# Binding the small subunit of nitrite reductase

The binder covers a patch of strands and neighbouring loops on the small subunit of nitrite reductase (NADH) from Actinomycetes. This surface mixes exposed backbone, hydrophobic side chains and positive charges.

Target sequence: MTLLHDICVWTNACAYDHLLPGRGVGVLLDDGSQAALFRLDDGSLYAVGNVDPFSGAAVMSRGIVGDRAGRVTVQSPILKQAFSLEDGSCLDDPAVSVPVYAVRVTADGLVQVGRDFQERIA

Starting minibinder, 88 residues: GRFIVLDFPDEVDLESLIEYAEREFGDVELIDEEYYYYYDDDWYVGEYTVKLPSGSIVKIFLVYGEDESEDYNVLPNNDYIVVFRFED

The two are predicted to dock like this:
């Protein structure tokens, strides 16, 4: 059994200019998980899990981007719980969170979503 | 509550969802119908409340969001996402 370093696995999502401020897109990652990728009005990018943990539906990319108490959020389009885009925590239920993914833009304007990969210890 | 999530490969509307529910649960009664629209009607959530023959209340959500990005690994936006929520 060997413990390996954390690595980031990058998935190509879309051109930066294809993202509309305040709107999300769903991105399928290399392990089959889904990210919800958002561009905010100031041009910053965030990615969180696309699955709404309260319903099990992959709808977060259709969520409403907002702000609550100075924290940028996305609100589930069906059940209305809000999640921090910065750390994935649910502002309405502290026991619940969604994954957070890294986001970067290449020199050519391609948005990539990164997930951490860690070799299992078993 | 219990949830059921459905993928529809083509456009789906309230009539289709009622037909689906009737095949699965028997004659249903539509109690309420509401829509929430975003981005000048490009995105919406339809919320429907139905009563099953058992007396159970089910909320049906129809989530639609048009997405103009077609590159790489963006999920297709032509699929409607349908969620059934059973209140009991």

A binder loop, Asp71 to Leu75, runs along the target's strands. Binder strands and a second loop cover target Arg23, Arg62 and Pro77 to Leu79.

Every structure here is computed, and every binding verdict is drawn from those models rather than measured. All swaps are in the binder, and each variant is compared with the working design, the best so far.

## Tyr39→Arg, Gly65→Ala, Leu75→Glu

Q: With these swaps, is predicted binding tightened or loosened?

A: Seemingly neither. In the loops, Arg39 loses tyrosine's hydrogen bond to target Gly22, and Glu75 loses leucine's backbone bond to target Gly26. Strand residue Ala65 gives up a backbone bond to target Arg62, but binder Tyr64 gains one, perhaps compensating. The swaps are not kept.

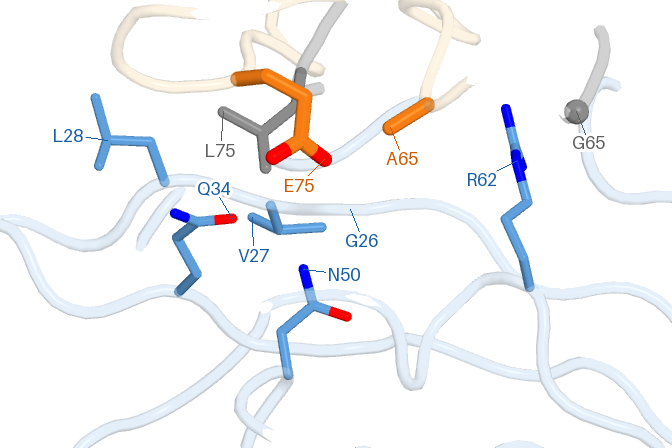
Leu75→Glu and Gly65→Ala near target Gly26, Val27 and Arg62, with old side chains gray, new ones orange and target residues blue. In every panel, a dashed line is a polar contact in that particular model; only those that persist from model to model count as bonds in the text.

## Phe3→Tyr, Glu47→Tyr, Tyr72→Phe

Q: Is this variant predicted to bind worse than the working design?

A: Yes, it is worse. On the strands, Tyr3 adds contact with target Phe54, and Tyr47 bonds to the backbone of target Pro77. Loop residue Phe72 gains a backbone bond to target Ala13. These gains leave the decline unexplained.

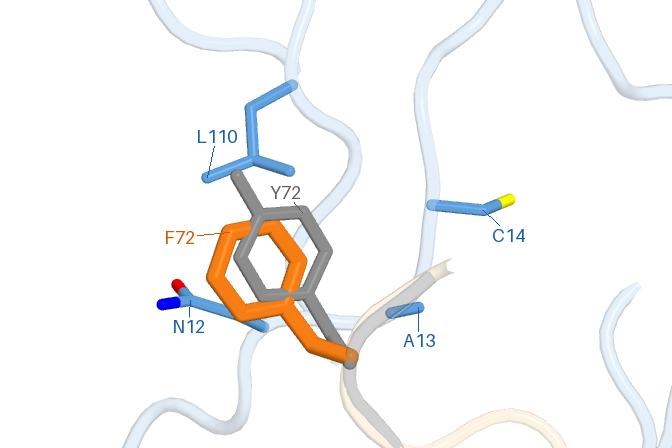
Tyr72→Phe beside target Asn12, Ala13 and Leu110.

## Phe61→Tyr, Tyr72→Phe, Leu75→Phe

Q: What is the computed verdict: tighter, looser or the same binding?

A: The same. Strand residue Tyr61 reaches target Leu79 as well as Ile78. Phe72 loosens its hold, while Phe75 keeps the backbone bond to target Gly26 but covers less of that strand. Gains and losses may cancel, and the starting design stays.

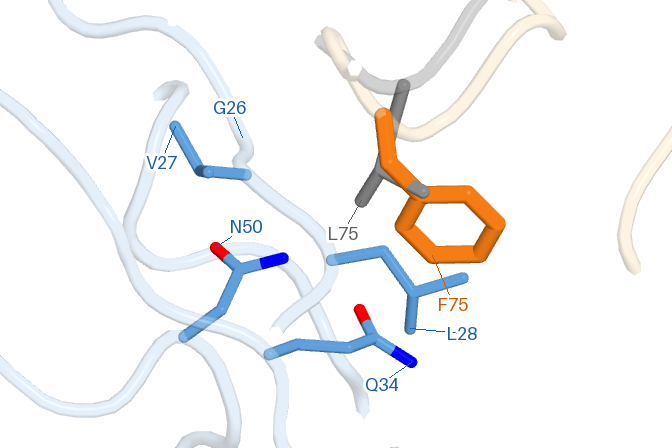
Leu75→Phe beside target Gly26, Leu28 and Gln34.

## Gly65→Glu, Asp67→Pro, Leu75→Ile

Q: Do these swaps tighten or loosen modelled binding?

A: They loosen it, by the look of it. Glu65 trades a backbone bond for a salt bridge with target Arg62. Loop residue Pro67 loses a faint contact, and Ile75 no longer reaches target Leu28. Binder Tyr39 and Trp43 also lose contacts, so the new charge pair may not cover the cost.

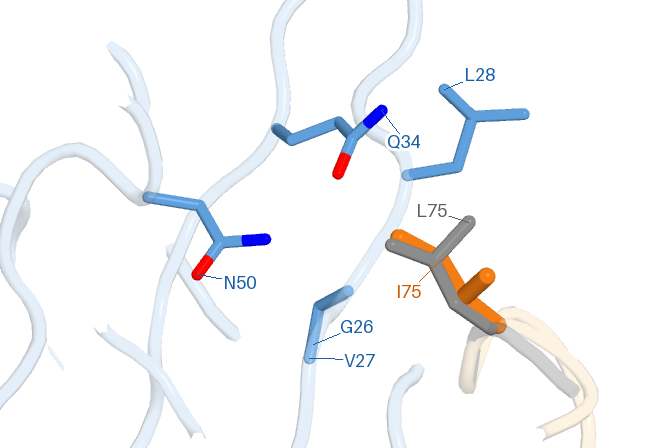
Leu75→Ile beside target Gly26, Val27, Leu28 and Gln34.

## Val74→Trp

Q: Is the Val74→Trp variant expected to bind worse than the working design?

A: No, it is about equivalent. This loop position still rests against target Cys14 and Val25, and the large ring adds Ala13. There seems to be room for bulk but little reward, so valine stays.

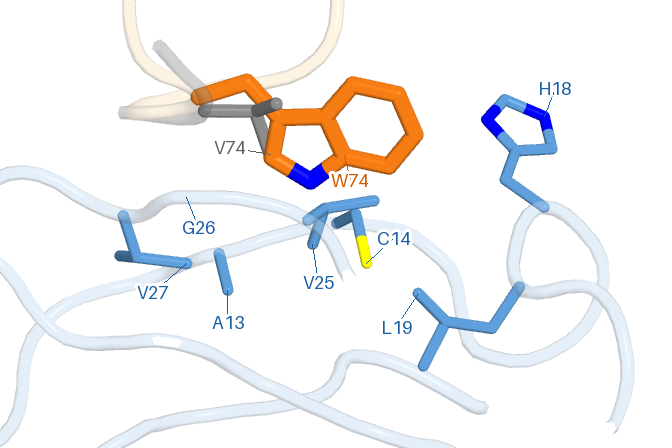
Val74→Trp beside target Ala13, Cys14 and Val25.

## Glu47→Arg, Leu75→Phe, Ile81→Tyr

Q: Is predicted binding tighter, looser or the same?

A: Far looser, and the binder cannot be placed reliably. Phe75 was tolerated earlier, which casts suspicion on the strand swaps. Arg47 may repel target Lys80, and Tyr81 may be too bulky where isoleucine met target Val59.

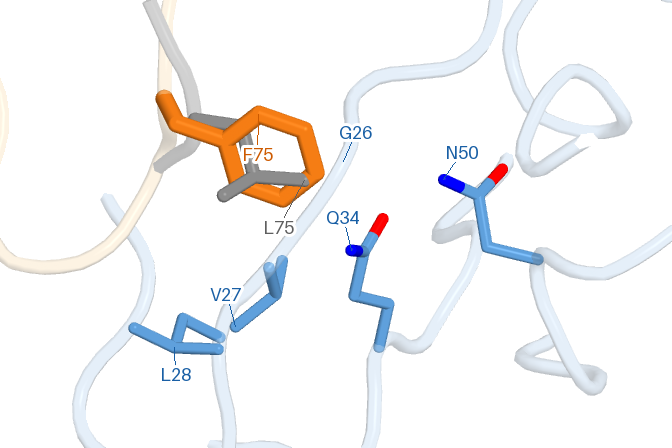
Leu75→Phe with target Gly26, Val27, Leu28 and Gln34.

## Tyr38→Phe, Val63→Glu, Asp67→Glu

Q: With these swaps, is computed binding tightened or loosened?

A: Greatly loosened, it appears, with no dependable docking. Strand residue Val63 lay against target Arg62. Glutamate might seem a natural partner for arginine, but a charge could be costly if buried there. The swaps at 38, by target Ile64, and at 67 may also contribute.

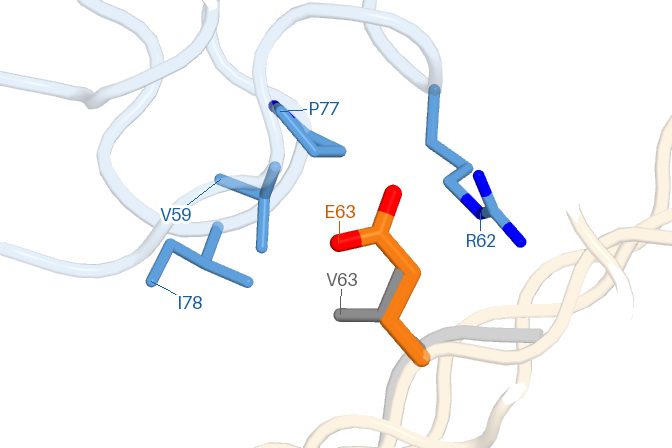
Val63→Glu, with the variant laid onto the earlier design's pose, near target Val59, Arg62, Pro77 and Ile78.

## Tyr38→Phe

Q: Is the Tyr38→Phe variant predicted to bind worse than the working design?

A: Yes, it is worse. Either ring at this strand position leans on target Ile64, so the contacts offer no explanation. Only the hydroxyl is removed, suggesting that it matters, though this smaller loss cannot account for the previous collapse by itself.

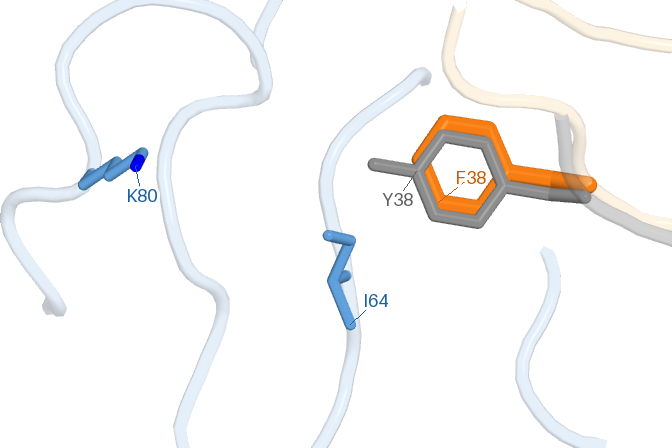
Tyr38→Phe near target Ile64 and Lys80.

## Phe3→Leu, Tyr72→Ala, Asn77→Lys

Q: What do the models say: tighter, looser or the same?

A: Much looser. Leu3 loses target Leu79, and Ala72 gives up the ring's contacts with target Asn12, Ala13 and Leu110. Loop residue Lys77 gains a hydrogen bond to the backbone of target Gly24, probably too little to replace the lost aromatic surface.

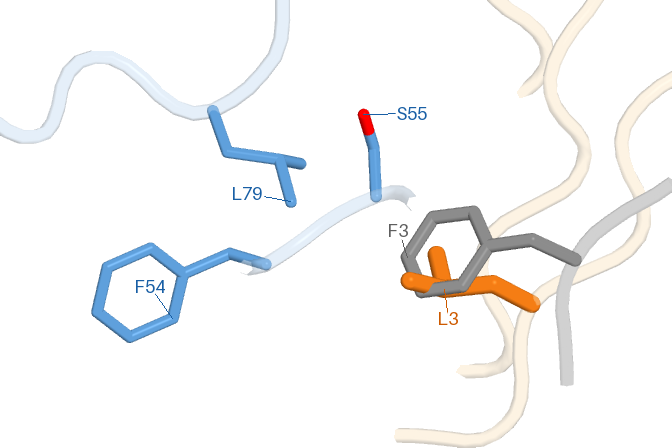
Phe3→Leu near target Phe54, Ser55 and Leu79.

## Val83→Ala

Q: With Val83→Ala, is predicted binding tightened or loosened?

A: Tightened, by the look of it. Valine on this strand pressed against target Ile78, which alanine only grazes. Elsewhere, binder Tyr38 and Tyr39 gain hydrogen bonds to the backbone of target Arg62 and Gly63, respectively. Binder Asp40 takes over from Asp42 in pairing with target Arg23. The smaller side chain may let the binder settle more favorably. This becomes the working design.

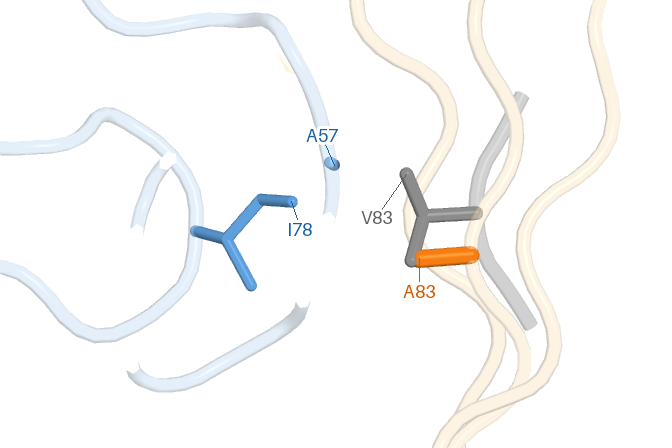
Val83→Ala near target Ala57 and Ile78.

## Tyr38→Arg, Val63→Glu, Glu68→Arg

Q: Is this variant expected to bind worse than the working design?

A: Yes, far worse, with no trustworthy placement. Val63 had nestled among target Val59, Arg62, Pro77 and Ile78, a largely hydrophobic setting that probably disfavors glutamate. Arg38 also puts positive charge near target Arg62, and Arg68 reverses a loop charge by target Leu20, so blame cannot be assigned.

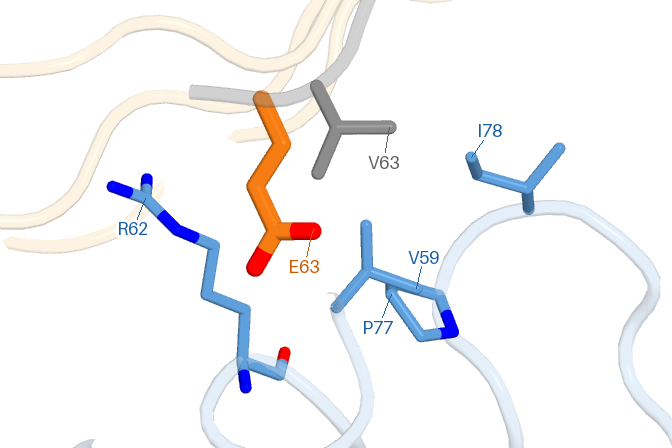
Val63→Glu with target Val59, Arg62, Pro77 and Ile78.

## Tyr38→Ile, Phe61→Leu, Arg85→Tyr

Q: What is the predicted verdict: tighter, looser or the same?

A: Much looser. Ile38 still meets target Ile64 but lacks tyrosine's hydrogen bond to target Arg62. Leu61 keeps target Ile78, and strand residue Tyr85 sits more firmly against target Leu79. Binder Val63 also loses its backbone bond to target Arg62, so weaker anchoring there is a plausible cause.

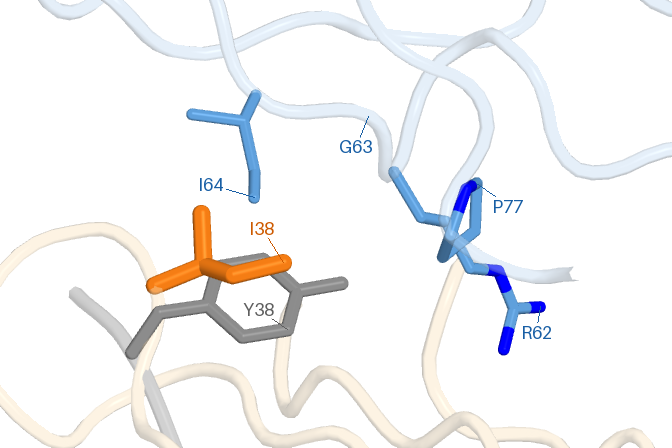
Tyr38→Ile near target Arg62, Gly63 and Ile64.

## Val5→Gln, Tyr72→Ala, Leu75→Phe

Q: Do these swaps tighten or loosen computed binding?

A: They seem to loosen it greatly. Strand residue Gln5 adds a bond to the backbone of target Ala58, and Phe75 retains leucine's contacts. Ala72 again lets go of the target, making it a suspect, although tyrosine's contact was light in this working design. Binder Val63 loses contacts too.

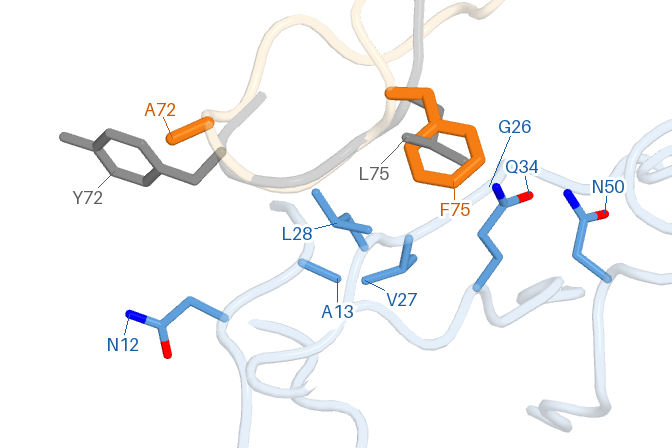
Leu75→Phe and Tyr72→Ala near target Asn12, Ala13, Gly26 and Leu28.

## Ile31→Leu, Trp43→Thr, Val74→Ile

Q: Is this variant modelled as binding worse than the working design?

A: Yes, far worse. Strand position 31 stays clear of the target, and Ile74 adds contact with target Cys14. On another strand, Thr43 only brushes target Arg62, where tryptophan lay against it. Aromatic rings suit arginine's flat, charged group, so losing this one is the likeliest cause.

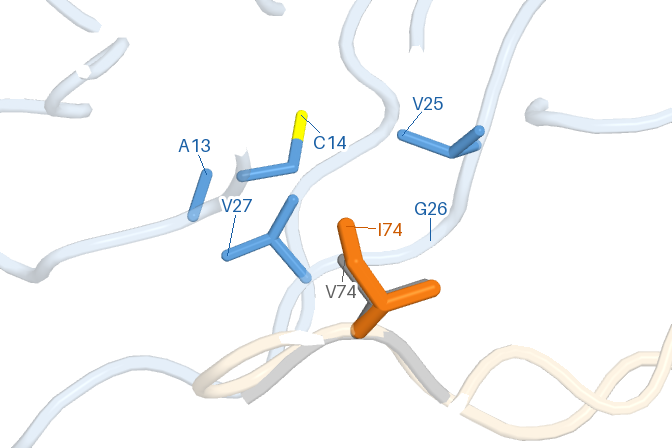
Val74→Ile beside target Ala13, Cys14 and Val25.

## Tyr38→Glu, Glu47→Asp, Asn73→Lys

Q: Is expected binding tighter, looser or the same?

A: Far looser. Glu38 leaves the interface, and the shorter Asp47 loses the salt bridge to target Lys80. Loop residue Lys73 loses asparagine's hydrogen bonds to the backbone of target Asn12 and Leu28. Any of these losses could matter.

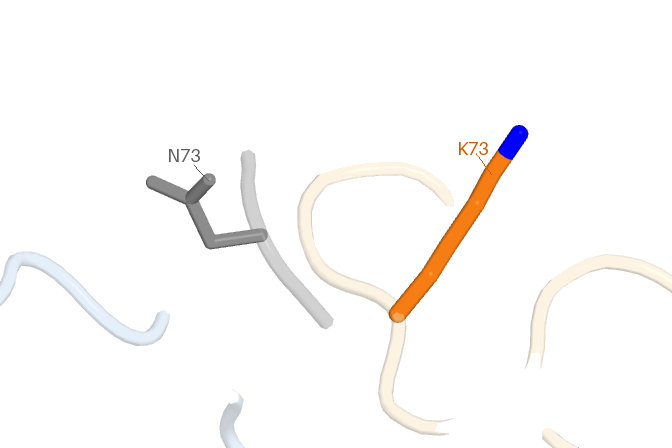
Asn73→Lys, with the old binder laid onto the new pose and no target residue close enough to draw.

## Tyr39→Phe, Asp42→Glu, Asp79→Asn

Q: With these swaps, is predicted binding tightened or loosened?

A: Tightened, it appears. Phe39 gives up tyrosine's hydrogen bonds but stays against target Arg23. On the adjoining strand, the longer Glu42 forms a salt bridge with that arginine, replacing the one from binder Asp40. Loop residue Asn79 keeps its backbone bond to target Arg62 and adds a side-chain bond. The credit cannot be divided, and all three swaps are kept.

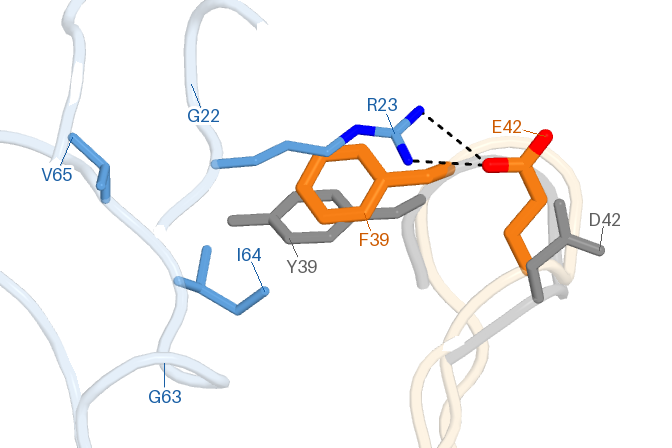
Tyr39→Phe and Asp42→Glu near target Gly22, Arg23 and Gly63.

## What this target wants

The best design carries Tyr39→Phe, Asp42→Glu, Asp79→Asn and Val83→Ala. It is predicted to bind far better than the start, with a confidently modelled interface.

Final sequence: GRFIVLDFPDEVDLESLIEYAEREFGDVELIDEEYYYYFDDEWYVGEYTVKLPSGSIVKIFLVYGEDESEDYNVLPNNNYIVAFRFED

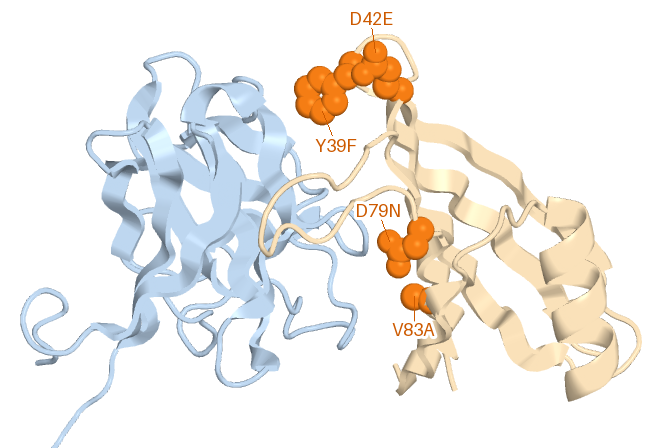
The final complex, with the target pale blue, the binder pale orange and side chains that differ from the start as orange spheres.

The predictions favor a binder that surrounds the target's arginines. Binder Phe39, Glu42 and Trp43 offer target Arg23 rings and a negative charge. Binder Trp43 and Val63 lie against target Arg62, while Asn77 and Asn79 hydrogen-bond to it. Nearby, the models prefer tyrosine at binder position 38, by target Ile64, and Glu47 pairs with target Lys80.

Along the target's strands, the favored binder loop has an aromatic residue at 72 and asparagine at 73, both bonding to target backbone. Positions 74 and 75 appear more forgiving. Around target Ile78 and Leu79, the predictions favor rings at binder positions 3 and 61, with a small side chain at 83.

They argue against replacing binder Tyr38, charging position 63, or stripping the rings from 43 and 72. Of these warnings, only the one about Tyr38 is backed by a single swap, and the rest are inferred from combined changes.